Side-chain swaps in a minibinder against a DUF58 domain-containing protein

The target is a DUF58 domain-containing protein from Actinomycetota.

Target sequence: MVLAAAEVSRLERLQLATSRRLAGHLSGEHRSPRAGTSLDFAGHRPYTPGDDLRRVDWPALARLDTPLVRLFDAEEDRDVRVLVDTSASMGYGGKLRQAVRLAGALGVVAMARRDATWLHTTARAAPRRFRGSAGVPALLDALADLAPAGPTALVDAALDLAARPGPPGISVLVSDLLDEDWEASVRRLAARGGEAIVAHVLGEVDLHPDLDGDLDLVDAETGRSVPVSLSAAARAVYERRVARWLESVAAACRSAGVEHLVVPAEADIVPLLLGAWRQAGALR

Starting binder: SRREESDRQQEEGLRRFAAAARAAGLPPINILMLDTLLEVLRRYPGISSFTITYQGERFTIELD

In silico complex, binder last:
């Protein structure tokens, strides 16, 4: 199960409450004939003669029989594209489970705001589009079917995502980034434009490996065994390398204008997202 | 150059080590851990195999 029904309900309710509050604040601003564009999580106000017809939300008119005007800038389509790394390494430490939970939660929030969610994977299948609250069960089913397999093709998947037509929207890369080409993947994600997020999923074993390893070395010439214990120094060397790597990822993301969020595989995803949404400003 | 030759030798050793670990059935080991283990193993030239305990299971890795 990707998300429990209670988790879905909480994510949907919180987003709706935020949108309603924001809409109340903005309705007074948009009484002028040229309200202009502003970032607005609620997204709409009633059409007034003289408004730019390109800003009319025609799907909402068809559904609500009331002409509404979008309040967003020229980049009004805020679809969320989530690229989930399904490589074999994601199958350890609960990382893929966390990745699909994160992707599902982002999709629920986006589709409660009437944005579409596109699911991309490193398995190189065509991305799938999900829309509206009615699309949430299909998104969660698609995520539940993901399984860890194969080598990391993250750079190619990021290139494919960046090349997709349409407004840049919000792009989220969900991966442990434990491959040689991680930096190229970040740059490819950023090249699409719009808002880009790296959700850096890491398990406890990635940060503090359980290496209770005795190395029993066998001499090729004599066949004798020589036991060698991993020392605290070898563990310290690994942990220092991980720390430097994490700093490098954060620096590369910062340089590319990409938000970097570390996502512990063991964390409760709903509280993490509620904090991260406010801090990152993603999917405003 | 000696640096280019040394780098090529290190990359080949890492590739062989990763392949041997996969053949032994070890779960995928990230590149940072492979580098660390290879550094430790360089202290013991002439070994033909080694055994490591990972997540409570023992794996024997054969080296060429």
């Amino acid at each position: 199960m990707v998300l429990a029904a209670a988790e879905v309900s909480r994510l949907e309710r919180l987003q709706l409450a935020t949108s309603r509050r924001l809409a109340g604040h903005l309705s007074g601003e948009h009484r002028s004939p040229r309200a202009g564009t502003s970032l607005d999580f609620a997204g709409h106000r009633p059409y007034t003669p003289g408004d730019d017809l390109r800003r009319v939300d025609w799907p909402a008119l068809a559904r609500l029989d009331t002409p509404l005007v979008r309040l967003f800038d020229a980049e009004e389509d805020r679809d969320v594209r989530v690229l989930v790394d399904t490589s074999a390494s994601m199958g350890y430490g609960g990382k893929l489970r966390q990745a699909v939970r994160l992707a599902g939660a982002l999709g629920v929030v986006a589709m409660a705001r009437r944005d579409a969610t596109w699911l991309h994977t490193t398995a190189r299948a065509a991305p799938r589009r999900f829309r509206g609250s009615a699309g949430v069960p299909a998104l969660l089913d698609a995520l539940a079917d993901l399984a860890p397999a194969g080598p990391t093709a993250l750079v190619d998947a990021a290139l494919d995502l960046a090349a997709r037509p349409g407004p840049p929207g919000i792009s989220v890369l969900v991966s442990d980034l434990l491959d040689e080409d991680w930096e190229a993947s970040v740059r490819r994600l950023a090249a699409r434009g719009g808002e880009a997020i790296v959700a850096h999923v890491l398990g406890e074993v990635d940060l503090h490996p359980d290496l209770d390893g005795d190395l029993d070395l066998v001499d090729a010439e004599t066949g004798r065994s020589v036991p060698v214990s991993l020392s605290a120094a070898a563990r310290a060397v690994y942990e220092r390398r991980v720390a430097r790597w994490l700093e490098s990822v954060a620096a590369a993301c910062r340089s590319a204008g990409v938000e970097h969020l570390v996502v512990p595989a063991e964390a409760d995803i709903v509280p993490l997202l509620l904090g991260a949404w406010r801090q990152a400003g993603a999917l405003r | 150059s000696r640096r280019e030759e040394s780098d090529r030798q290190q990359e080949e050793g890492l590739r062989r080590f990763a392949a041997a670990a996969r053949a032994a059935g070890l779960p995928p080991i990230n590149i940072l851990m492979l580098d660390t283990l290879l550094e430790v193993l360089r202290r013991y030239p002439g070994i033909s195999s080694f055994t490591i305990t990972y997540q409570g299971e023992r794996f024997t890795i054969e080296l060429d």

All structures and binding outcomes here are computational estimates, and none has been measured.

The first variant swaps G to I at binder position 46, F to N at 50 and T to K at 51, and is expected to reduce affinity. In the starting baseline, loop residue G46 and strand residue T51 form backbone hydrogen bonds with target A220 and D216 respectively, while F50 rests on target L215. The variant cannot be placed reliably, so a stiffer loop and a lost hydrophobic contact are only possible causes.

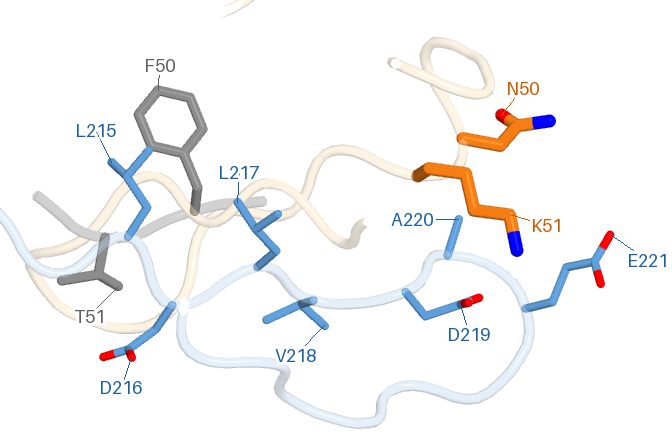
F to N at 50 and T to K at 51, overlaid on the earlier pose near target L215 and D216, with old side chains gray, new ones orange and target residues blue. Here and below, any dashes link polar atoms that lie close in one sampled model; some don't hold up in repeat predictions, and the text doesn't count them.

Swapping Y to M at position 44 and S to T at 49 has a negative predicted effect. Binder Y44 lies in a loop against target L217 and V228, and S49 pairs its backbone with target V218. No dependable pose emerges, and the two swaps cannot be separated.

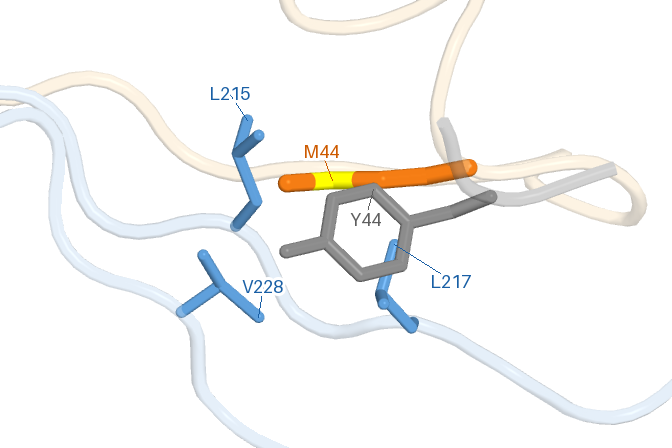
Y to M at 44, beside target L215, L217 and V228.

On its own, Y to N at position 44 is expected to hurt. The new contacts are again uncertain, but a small polar amide is probably a poor substitute for a ring covering target L217 and V228. The starting design remains the baseline.

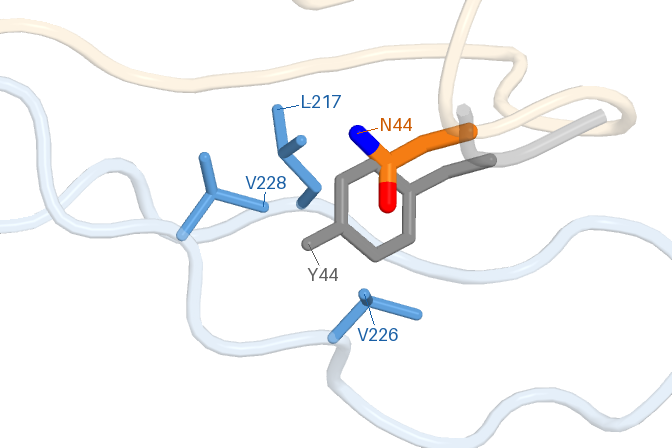
Y to N at 44, near target L217, V226 and V228.

Changing R to E at position 22 and I to F at 31 is expected to enhance affinity greatly. Position 22, in the first helix, has no lasting target contact in either form. In the second helix, I31 only grazes target E180, whereas F31 lies against target L178, D179, E180, W182 and W245. Binder D35 also gains contact with target R241. The larger ring probably fills a tryptophan-lined site that isoleucine cannot, though a contribution from E22 is not excluded. Both swaps enter the baseline.

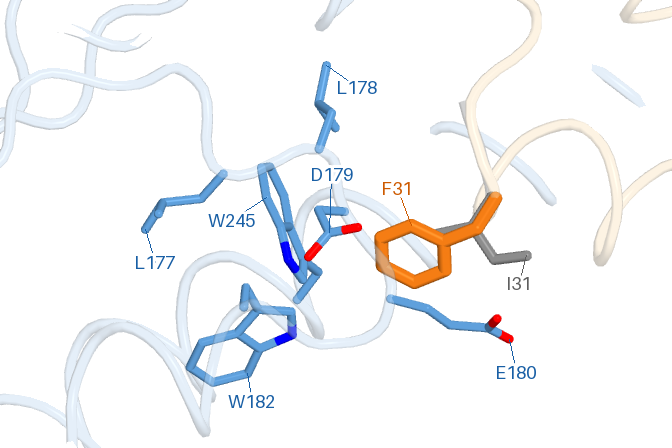
I to F at 31, among target L178, E180, W182 and W245.

The pair N to R at position 30 and T to S at 53 is predicted to be very damaging. Binder N30, just before the second helix, touches target L178 and hydrogen-bonds to target Y238, while T53 pairs its backbone with target D212. Arginine may be too long for that space, and serine favors strands less than threonine, but without a trustworthy pose both ideas are conjecture.

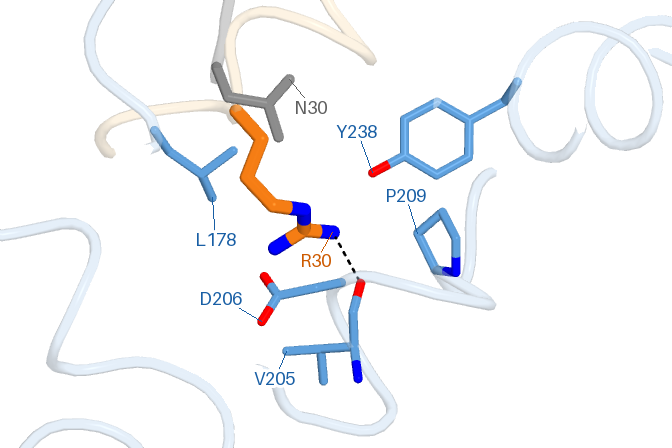
N to R at 30, near target L178, P209 and Y238.

For P to V at position 28 with E to V at 39, the predicted effect is strongly negative. In the loop between the binder's helices, V28 keeps proline's contact with target Y92 but loses target S89. On the second helix, E39 forms a salt bridge with target R241, which valine hardly reaches. Losing the charge pair, the rigidity of proline, or both could explain the result.

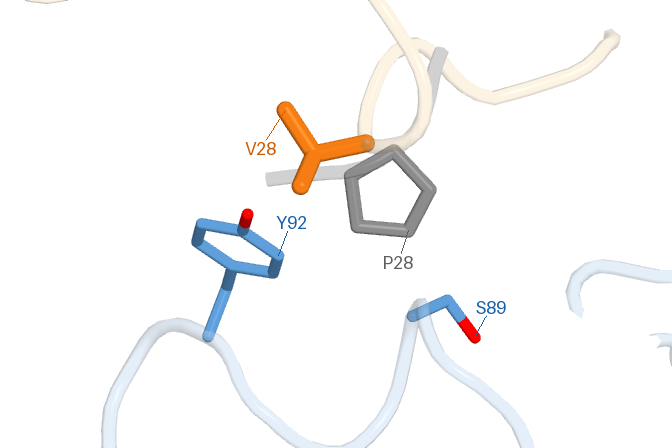
P to V at 28, beside target S89 and Y92.

A single swap, F to N at position 31, is expected to reduce affinity sharply. The ring's broad contact, including target W182 and W245, shrinks to a brush with target E180, and binder I52 loses target L230. This isolates position 31 as important. Since isoleucine also makes little contact here, size and shape appear to matter alongside hydrophobicity. F31 stays.

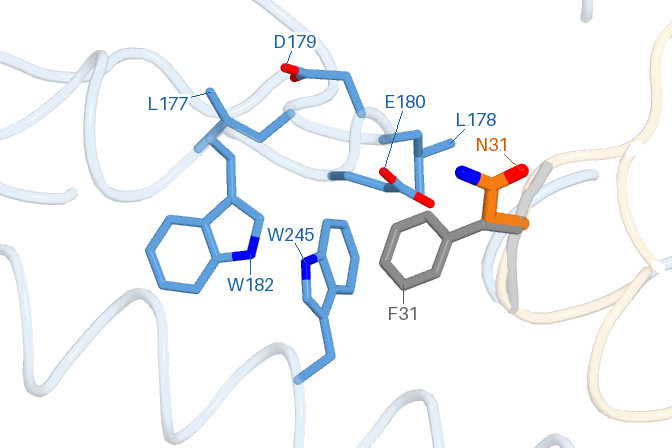
F to N at 31, among target L178, E180, W182 and W245.

Swapping Q to Y at position 55 is predicted to be advantageous. In the loop after the binder's first strand, glutamine scarcely meets target D210. Tyrosine settles against that residue and hydrogen-bonds to its backbone, plausibly because it offers both a broad surface and a polar group. Y55 joins the baseline.

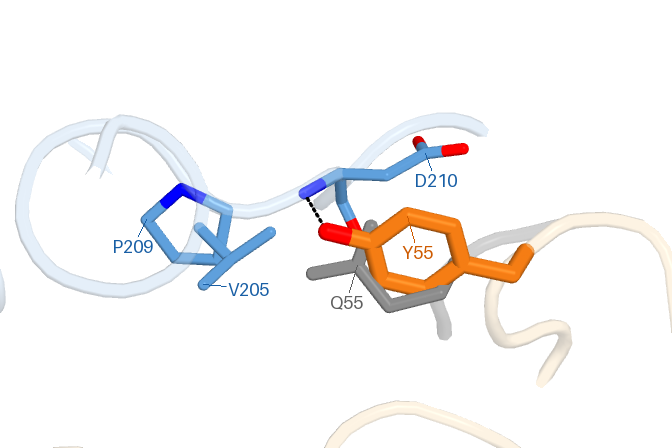
Q to Y at 55, near target V205, P209 and D210.

Together, R to A at position 8, M to E at 33 and Y to H at 44 are predicted to be tolerated, with little net change. Position 8 makes no stable target contact. On the second helix, E33 retains methionine's contacts with target P209 and Y238 but loses L211, while H44 keeps target L217 and loses V228. Binder L41 also leaves target L215. New contacts may compensate: binder P27 reaches target V205, and the backbones of T53 and Y55 bond to target D214 and D210 respectively. These swaps are not carried forward.

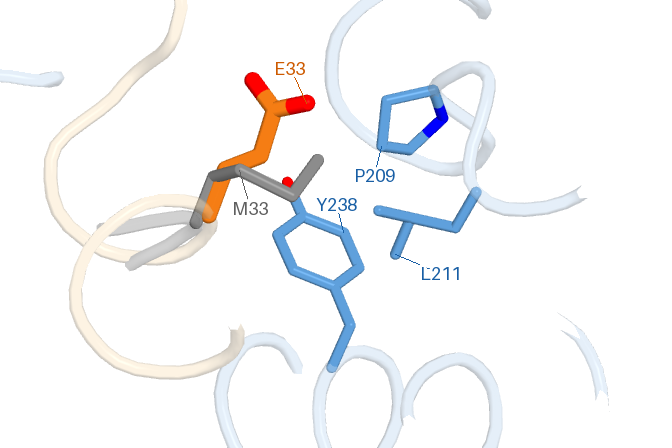
M to E at 33, beside target P209, L211 and Y238.

A variant with L to I at position 26, P to I at 28 and Y to L at 54 is expected to hurt. Position 26 loses its backbone hydrogen bond to target Y92, and position 28 loses target S89. On the strand, L54 meets target L211, where tyrosine only skims D210. Despite some gains elsewhere, binder N30 loses its hydrogen bond to target Y238, and Y55 no longer rests on target D210. The branched side chains may distort the loop, though no swap is isolated.

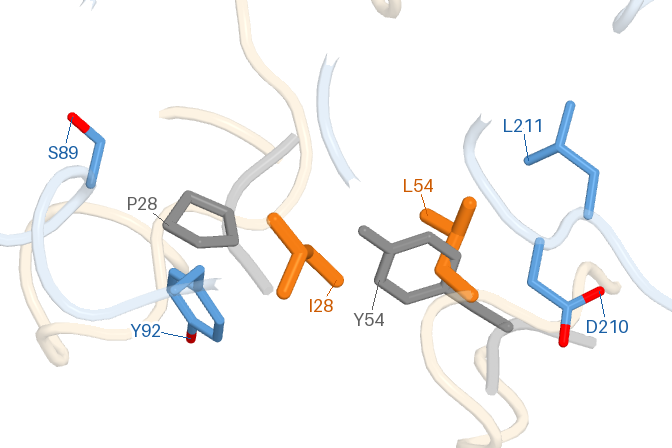
P to I at 28 and Y to L at 54, with target S89, Y92, D210 and L211.

With S to Q at position 6, Q to I at 10 and G to A at 13, the predicted effect is positive. All three lie in the first helix and have no persistent target contact before or after, so direct contacts do not explain it. They may stabilize the helix and adjust its neighbor: binder D35 gains a salt bridge with target R241, and E39 and V40 reach target V237, although I47 loses target L217. All three enter the baseline.

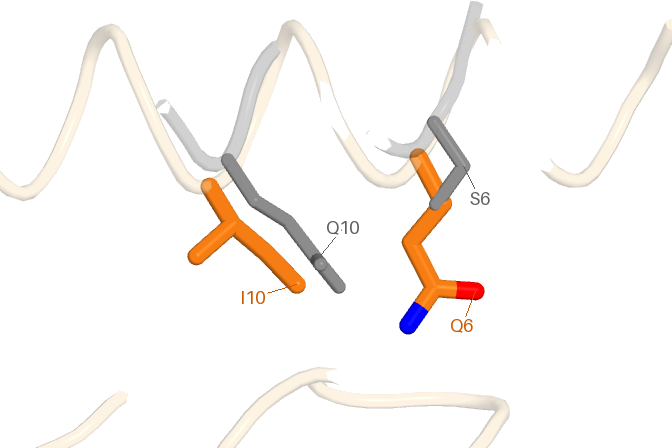
S to Q at 6 and Q to I at 10, with no target residue near enough to show.

Swapping T to L at position 36, Y to L at 44 and S to M at 48 is expected to reduce affinity substantially. On the second helix, L36 trades target A234 for R241, while binder L32 and D35 lose their packing against that arginine, which suggests crowding. L44 keeps target L217 and V228 but gives up L215 and L230. On the strand, M48 reaches target A220 but lacks serine's backbone bond to target D216. Any of these changes could contribute.

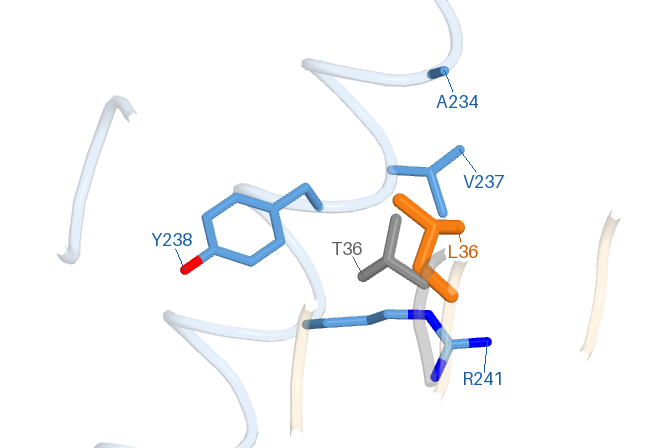
T to L at 36, among target A234, V237, Y238 and R241.

The combination of P to W at position 27 and L to Y at 41 is predicted to be damaging. Where proline touches only target Y92, tryptophan adds G93, V205 and a hydrogen-bonded contact with D206. Y41, in the second helix, keeps leucine's partners, target L215 and L230. However, binder G25 loses its backbone bond to target Y92, P28 loses target S89, and L32 loses target R241. The added bulk may come at the expense of the existing fit.

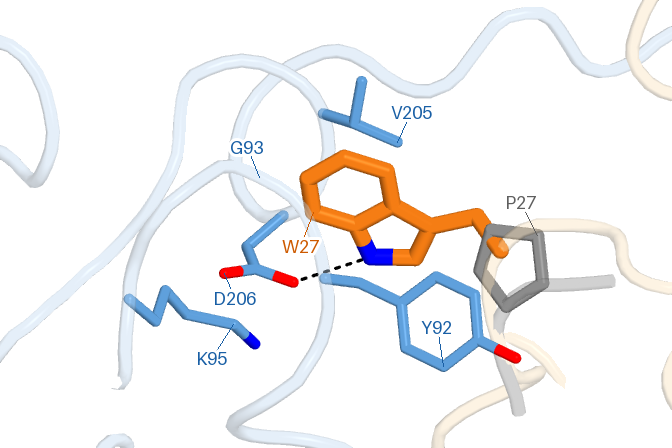
P to W at 27, near target Y92, G93, V205 and D206.

Changing P to I at position 28 and L to W at 32 has a negative predicted effect. Both retain their target partners: S89 and Y92 for position 28, and Y238, R241, V242 and W245 for position 32. Yet the binder shifts, making some new contacts while F31 loses target L178 and D179 and G25 loses its bond to target Y92. Tryptophan may be displacing the neighboring F31, though the loop swap could also be responsible.

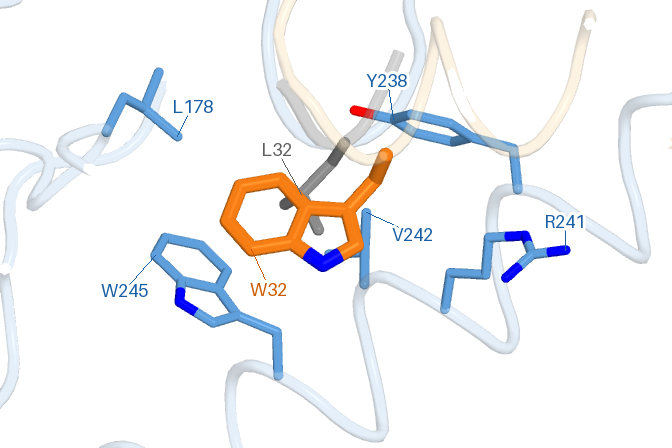
L to W at 32, among target Y238, R241, V242 and W245.

The best design overall carries Q6, I10, A13, E22, F31 and Y55. Its interface is modelled with confidence, and it is predicted to bind far better than the starting design.

Final binder: SRREEQDRQIEEALRRFAAAAEAAGLPPINFLMLDTLLEVLRRYPGISSFTITYYGERFTIELD

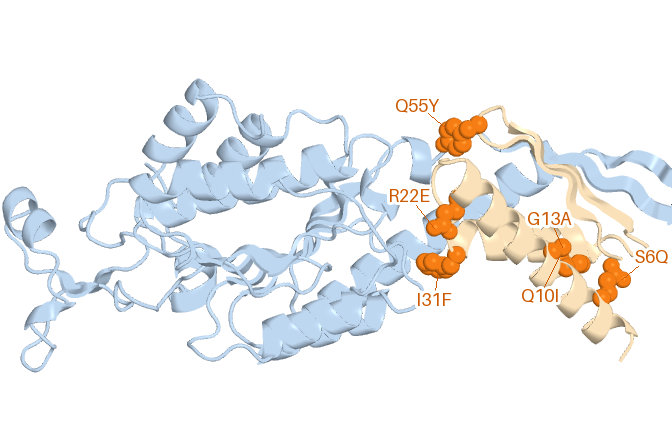
The final complex, with the target pale blue, the binder pale orange and side chains that differ from the start as orange spheres.

The predictions favor a binder whose second helix places phenylalanine at position 31 against target W182 and W245, with leucine beside it at 32. In the best design, N30 hydrogen-bonds to target Y238, a compact T36 sits against target V237 and Y238, and acidic D35 and E39 pair with target R241. Prolines at 27 and 28 meet target Y92. Apart from F31, the evidence for these residues comes from modelled contacts or combined swaps.

Farther along, the predictions favor a ring at binder position 44 over target L217: tyrosine, or histidine in one tolerated combination. The first strand pairs its backbone with the target between D212 and V218, F50 covers target L215, and tyrosine at 55 extends the interface to target D210. Helix-favoring residues away from the interface may also help. The predictions argue against asparagine at 31 or 44 and, less directly, against extra bulk at 30, 32 or 36, replacing the loop prolines, or removing the charge at 39.